Student: The target is a bacterial DUF1653 domain-containing protein. What is its site like?

Tutor: It spans helices, strands and loops, mixing charged side chains with tyrosines. Nothing here has been assayed: structures and effects on binding are all computed predictions.

Student: The target sequence is: MENRIFHPGDIVRHFKRERLTEGEKRTNRYLYQIVGPAVHSETREPLMVYQALYGDFGLYVRPYAMFCSEVDHKKYPDVKQKYRFEKV
The starting antibody Fv is: VH: EVQLVQSGAEVKKPGSSVKVSCKASGGTFSYHLISWVRQAPGQGLEWMGVILPLWSATNYAQKFQGRVTITADESTSTAYMELSSLRSEDTAVYYCARPDGPYEREDALDYWGQGTLVTVSS VL: NFMLTQPHSVSESPGKTVTISCTRSSGSIESSAVQWYQQRPGSAPTTVIYDGSYRPSGVPDRFSGSIDSSSNSASLTISGLKTEDEADYYCQSLDESISHLVFGGGTKLTVL

Folding the sequences together gives this model.
Amino acid sequence: MENRIFHPGDIVRHFKRERLTEGEKRTNRYLYQIVGPAVHSETREPLMVYQALYGDFGLYVRPYAMFCSEVDHKKYPDVKQKYRFEKV
Amino acid sequence: EVQLVQSGAEVKKPGSSVKVSCKASGGTFSYHLISWVRQAPGQGLEWMGVILPLWSATNYAQKFQGRVTITADESTSTAYMELSSLRSEDTAVYYCARPDGPYEREDALDYWGQGTLVTVSS
Amino acid sequence: NFMLTQPHSVSESPGKTVTISCTRSSGSIESSAVQWYQQRPGSAPTTVIYDGSYRPSGVPDRFSGSIDSSSNSASLTISGLKTEDEADYYCQSLDESISHLVFGGGTKLTVL
């Protein structure tokens, strides 16, 4: 069973990394570093903050439940990864 | 089932503005990027910009910077695109479109509105 | 900033195979997912390929997508052409540096 507790500094992979070409697998594309959970100050929605380890190294935020959700295997039937983000 | 329904066709004079609406049903409106794409008669698809309704965060194509304003009203699940200083070359069908997943910038635009014809005649 | 270049038109007979190319002008075609849309006259576009090679539910398996790194291009291939495939086809990608969507110029497919 995969550990679903995320700590600041953990490296995670987005499920689209599984489908990268050989050229892209040599990069950090679709790898992220966990910054930590947050709460949207106005809506009180739980969020996860994470940073891309590729491109412009941008900070991203996503609803915590969505961050923890499973891959839609109807849309991506050949993806083996169970969750949208998994620890590396 | 996601559905995007746009406002009706408009005829405008040069120099005026147009504001097209796009009402979304199904799913969580605030979390999905809504893009605006136009198509002049006989021409290809041209991306104009995008909004994330949750934070009213926008990004505009350079060609339209300064003339386009994209907004969203979460209470009515409706996005708007306003184009000012209209010229005859702005005659086009204007579409709203969004991906299936929340926050997904690299996904296909899976849901499209029916299009709104804006005619700018001198 | 980059452009996606498609042939203006292609034609082929029913039952045959056509390939529509989409060439990226700068940076790698592999840098972002490539989508393909079909647009019939008077209608909004619909997705026929997403993320390079996936088909949405309801799209026939005679539609396929591929990426060719050596030519820096994506391709849409339609086999077993039917008259109903006559439409305009657009590729689309994301310019990651500015988070802008980029559409190709479009290809009119004629099935003769």

Tutor: Numbering is sequential along each chain. We'll mark antibody residues heavy or light; unmarked residues are the target's. Each variant is compared with the reference, the best design so far.

Student: What does heavy E106->P do? The glutamate forms a salt bridge with R29 and a hydrogen bond with Y30.

Tutor: It is predicted to destabilize the complex, and no reliable pose emerges. Proline removes the charge and restricts the CDR-H3 backbone; either could matter.

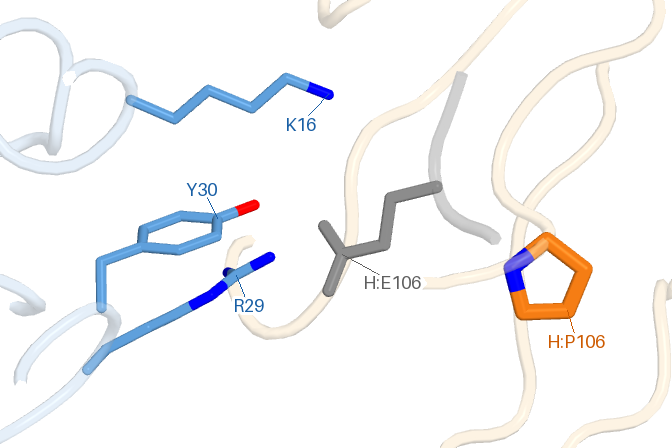
Heavy E106->P overlaid on the reference pose near K16, R29 and Y30, with the old side chain gray, the new orange and target residues blue. The close-ups each come from a single predicted structure, whose polar contacts are dashed; some don't hold up in repeat predictions, and the text doesn't count them.

Student: And heavy D100->G + light S32->Y? The aspartate sits near the similarly charged D72, and the serine grazes R29.

Tutor: Predicted affinity is lower. The antibody's placement is uncertain, and neither replacement can be blamed alone.

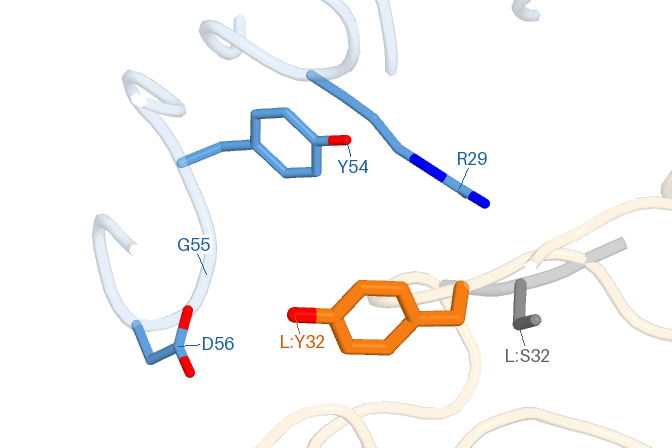
Light S32->Y with R29, Y54 and D56.

Student: What about heavy E106->Y, at the glutamate contacting R29 and Y30?

Tutor: A predicted loss, without a dependable structure. Tyrosine can hydrogen-bond, but probably cannot stand in for a negative charge.

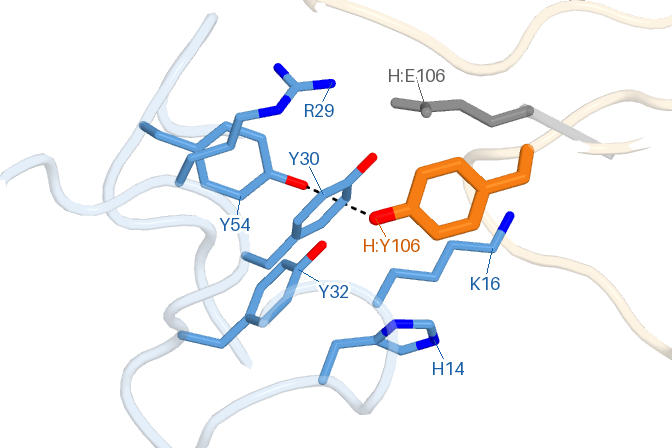
Heavy E106->Y with K16, R29 and Y30.

Student: Take heavy E106->I + light Y54->K. Besides that glutamate, it changes a CDR-L2 tyrosine that hydrogen-bonds to R19 and D78 and rests against Y76 and P77.

Tutor: The pair is computed to be unfavorable, with the pose unresolved. Removing an acid and adding lysine may both suit the nearby arginines poorly.

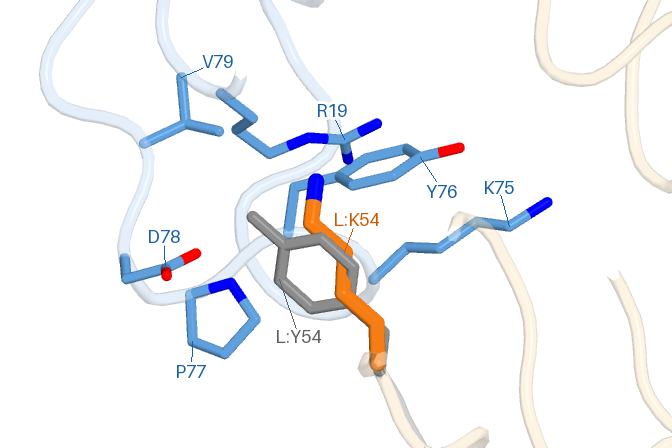
Light Y54->K overlaid on the reference pose near R19, Y76 and D78.

Student: How about heavy E104->Y + heavy E106->T? The first acid pairs with R62 and R84, the second with R29.

Tutor: This is predicted to diminish binding. No trustworthy arrangement appears, plausibly because three arginines lose acidic partners.

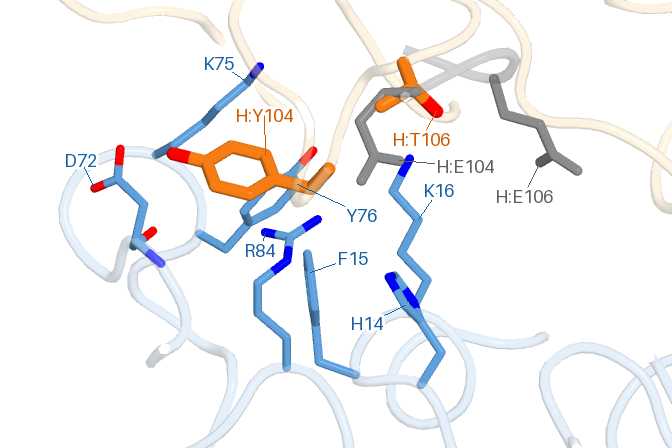
Heavy E104->Y + heavy E106->T overlaid on the reference pose near H14, K16 and R84.

Student: Does heavy D100->E, lengthening the acid near D72, matter?

Tutor: It brings a predicted loss. The geometry is too uncertain to explain why.

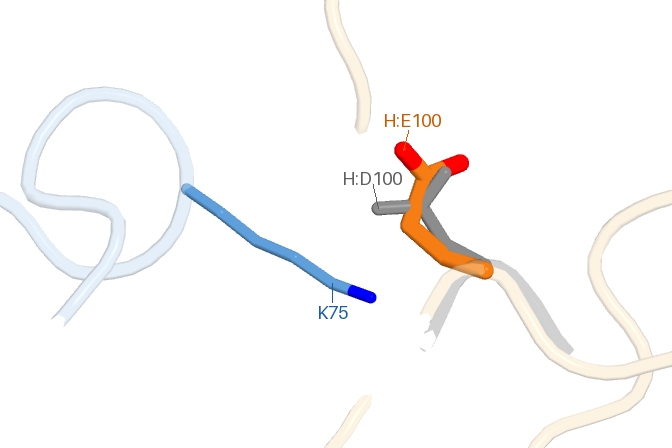
Heavy D100->E with K75.

Student: In CDR-L1, what about light E30->F + light S32->D? The glutamate lies against E24, another acid, while the serine brushes R29.

Tutor: Predicted affinity is much higher, and this becomes the reference. Light F30 lies against E24 and R29, while light D32 forms a salt bridge with R29 and hydrogen-bonds to Y30. Light S31 gains hydrogen bonds to E24, and heavy E106 trades R29 and Y30 for R84. Relieving repulsion and supplying a new partner for R29 may both contribute.

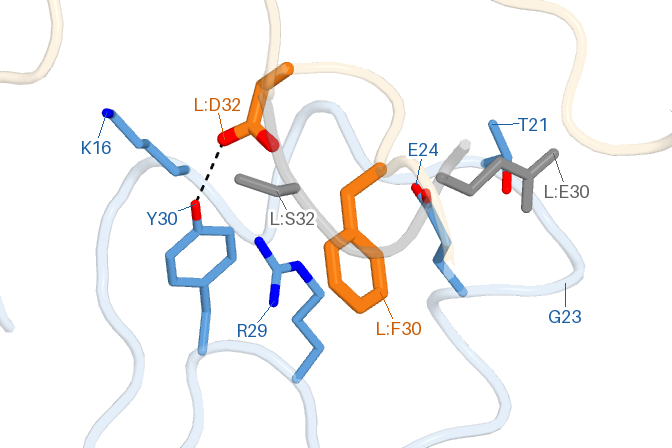
Light E30->F + light S32->D with E24, R29 and Y30.

Student: From there, heavy D110->Q + light I29->R? The aspartate pairs with K75; the isoleucine hardly reaches E24.

Tutor: That is computed to be unfavorable. Neither new residue holds a lasting contact. Heavy D100 picks up K75, apparently without compensating, and light F30 leaves E24.

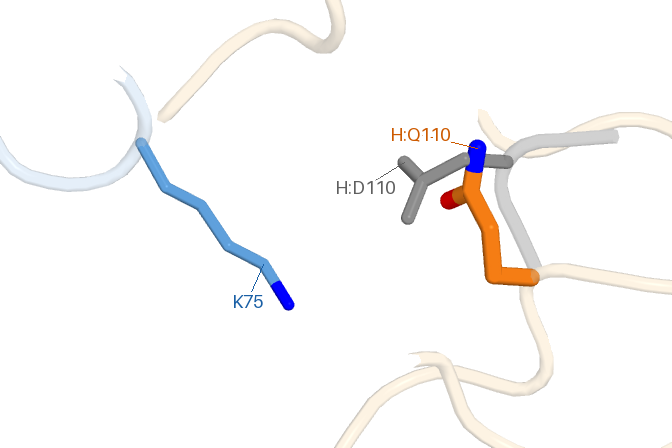
Heavy D110->Q with K75.

Student: And light D32->F, where the aspartate engages R29 and Y30?

Tutor: It is predicted to destabilize the complex. Phenylalanine only skims R29, losing the salt bridge and hydrogen bond. This single replacement suggests that a small acid suits the position better than aromatic bulk.

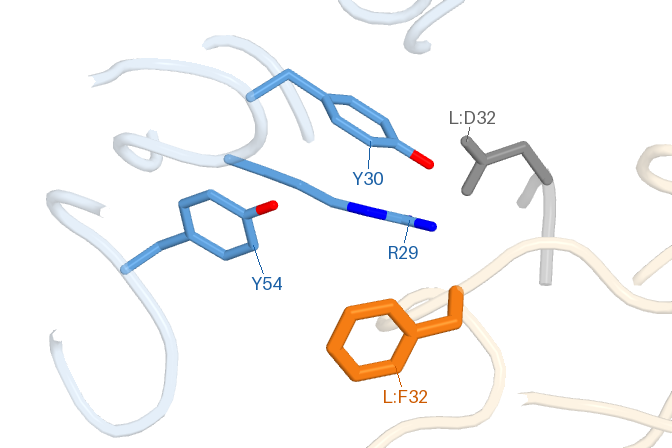
Light D32->F with R29 and Y30, the reference overlaid on the new pose.

Student: What of light S31->L + light S53->Q? These serines hydrogen-bond to E24 and R19, respectively.

Tutor: Predicted affinity is lower. Glutamine keeps the R19 bond, but leucine loses those to E24, and light D32 now sits near that acid. The changes around E24 seem the likelier cause.

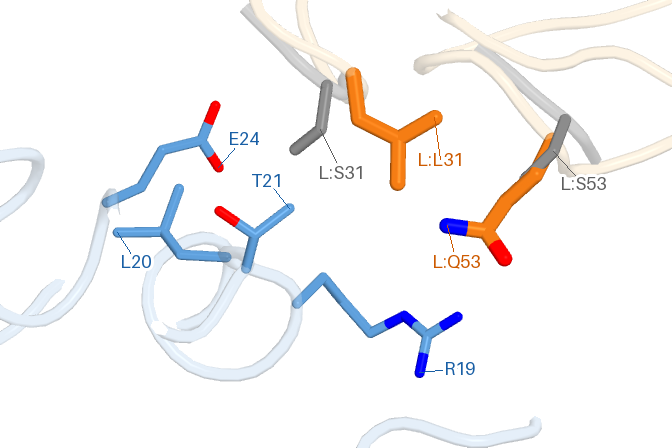
Light S31->L + light S53->Q with R19 and E24.

Student: Consider heavy W55->Y + light E96->D. The CDR-H2 tryptophan grazes L47, and the CDR-L3 glutamate pairs with R29.

Tutor: A large predicted loss, although both replacements are conservative. Without a credible pose, contacts cannot explain it.

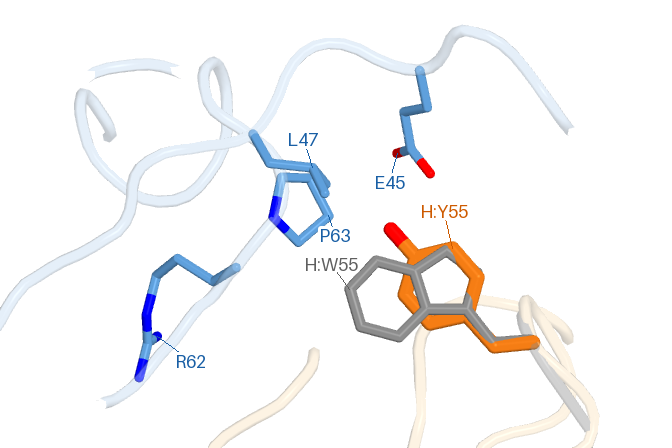
Heavy W55->Y overlaid on the reference pose near E45, L47 and P63.

Student: And heavy E104->D + light F30->E? The glutamate bridges R62 and R84 and hydrogen-bonds to H14; the ring touches E24 and R29.

Tutor: Together they are predicted to diminish binding sharply. Heavy D104 keeps only R84, and light E30 puts negative charge back beside E24. Shorter reach and renewed repulsion probably both count.

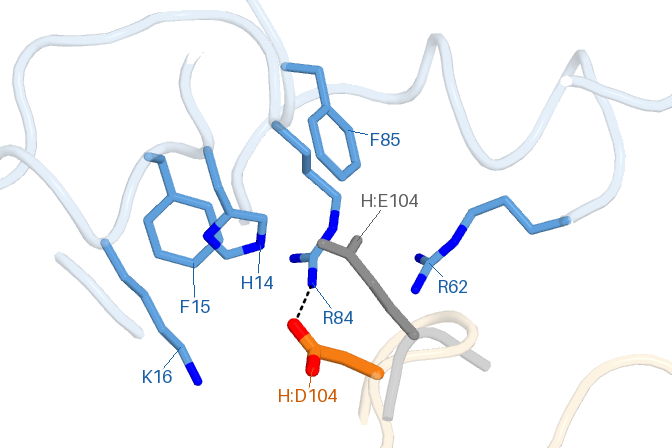
Heavy E104->D with H14, R62 and R84.

Student: What about heavy E104->D + light F30->L, starting from those same contacts?

Tutor: Predicted affinity is again much lower. Leucine touches E24 but not R29, and heavy D104 again loses H14 and R62. The loss persists without the added repulsion, which points toward the shortened acid, though neither variant isolates it.

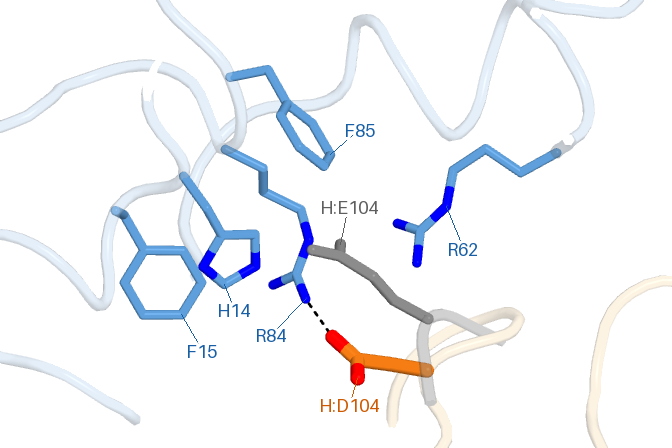
Heavy E104->D with H14, F15, R62 and R84.

Student: How does heavy D100->E + light E96->Q fare? The aspartate neighbors D72, and the glutamate pairs with R29.

Tutor: It is computed to be strongly unfavorable. Heavy E100 scarcely meets K75, and light Q96 hydrogen-bonds to Y60 instead of bridging to R29. The lost charge may matter, but heavy D100->E alone is already a predicted loss in the starting design.

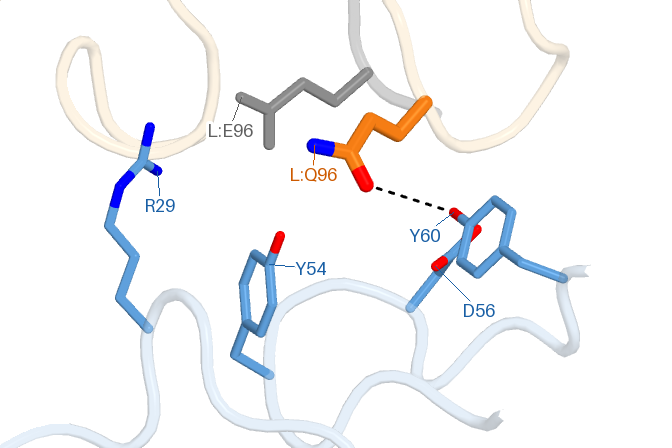
Light E96->Q with R29 and Y60.

Student: And heavy E106->D + light F30->E? In this reference the glutamate bridges K75 and R84, while the ring meets E24 and R29.

Tutor: The predicted loss is large. Heavy D106 engages K16 and Y30, but light E30 faces E24, light S31 loses its E24 bonds, and light D32 loses its R29 bridge. Repulsion may be unsettling CDR-L1.

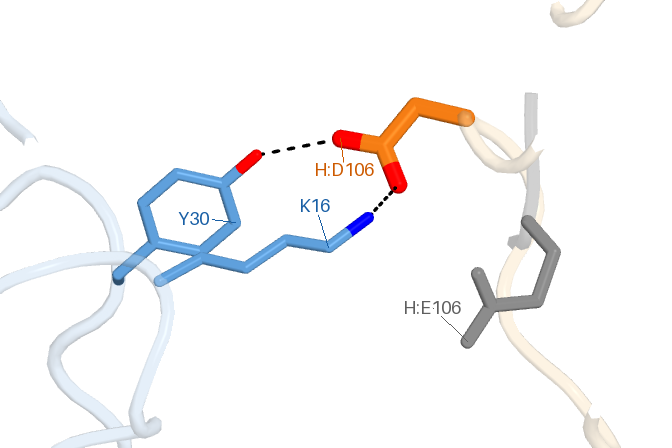
Heavy E106->D with K16 and Y30, the reference overlaid on the new pose.

Student: What about heavy G101->Q + heavy E106->D? The glycine has no persistent contact, and the glutamate bridges K75 and R84.

Tutor: This is predicted to boost binding and becomes the reference. Heavy Q101 hydrogen-bonds to D72 and R84 and leans on K75. Heavy D106 pairs with K16 and hydrogen-bonds to Y30, and heavy D107 also gains a bridge to K16. Glutamine's amide donates and accepts hydrogen bonds, which probably suits this mixed-charge patch, though the credit cannot be divided. It also suggests that light E30 is the previous variant's main problem.

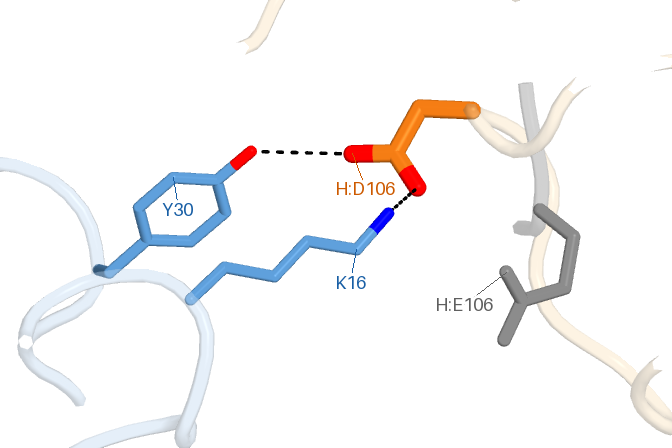
Heavy E106->D with K16 and Y30, the earlier binder overlaid on the new pose.

Student: In the framework, light Y50->E? The tyrosine rests on K75 and Y76 and hydrogen-bonds to the K75 backbone.

Tutor: A predicted gain, carried forward as the reference. Light E50 forms salt bridges with R19 and K75, and heavy Q101 adds packing against D72 and Y76. Pairing with two positive side chains seems to outweigh the ring's contacts.

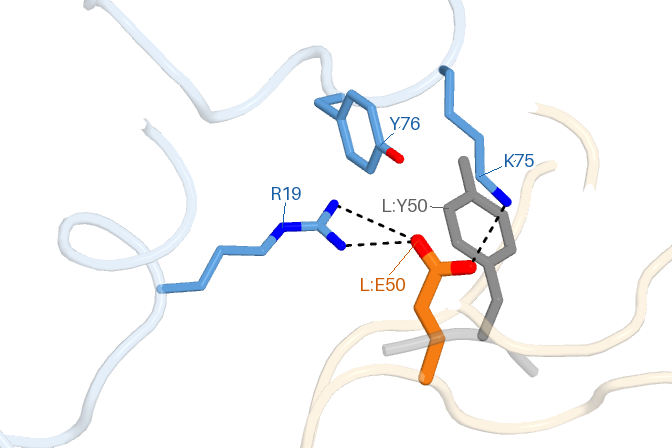
Light Y50->E with R19, K75 and Y76.

Student: And heavy R105->L + light I29->L? The arginine lies against Y60; the isoleucine has no regular target partner.

Tutor: That is predicted to destabilize the complex. Neither leucine keeps a contact, and CDR-H3 loses hydrogen bonds to H14, Y30 and R84. The arginine may help position that loop.

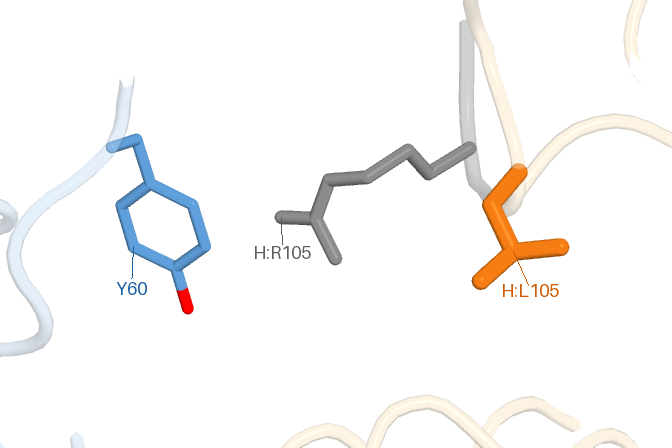
Heavy R105->L with Y60.

Student: Which design comes out best overall?

Tutor: The one with heavy G101->Q + heavy E106->D + light E30->F + light S32->D + light Y50->E, whose predicted affinity is much higher than the starting design's.
Its sequence is: VH: EVQLVQSGAEVKKPGSSVKVSCKASGGTFSYHLISWVRQAPGQGLEWMGVILPLWSATNYAQKFQGRVTITADESTSTAYMELSSLRSEDTAVYYCARPDQPYERDDALDYWGQGTLVTVSS VL: NFMLTQPHSVSESPGKTVTISCTRSSGSIFSDAVQWYQQRPGSAPTTVIEDGSYRPSGVPDRFSGSIDSSSNSASLTISGLKTEDEADYYCQSLDESISHLVFGGGTKLTVL

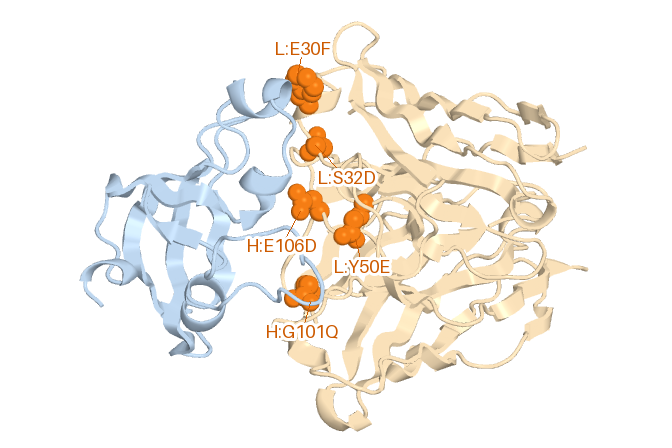
The final complex, with the target pale blue, the binder pale orange and side chains that differ from the start as orange spheres.

Student: So what does this target want from a binder?

Tutor: The predictions favor acids placed to meet its lysines and arginines. CDR-H3 carries much of the interface: heavy E104 reaches R62 and R84, heavy D106 and heavy D107 meet K16, and heavy D110 meets K75. Light E50 bridges R19 and K75, and light D51 bridges K16 and R19.

Around these, they favor an amide at heavy 101 and packing from heavy W55, heavy Y103, heavy R105, light F30 and light Y54. They also favor keeping light D32 and light E96, although neither retains its R29 salt bridge in the final model.

They argue against an acid at light 30 beside E24, aromatic bulk at light 32 and an uncharged heavy 106. Length appears to matter as well as charge: variants that shorten heavy E104 or lengthen heavy D100 are all predicted losses.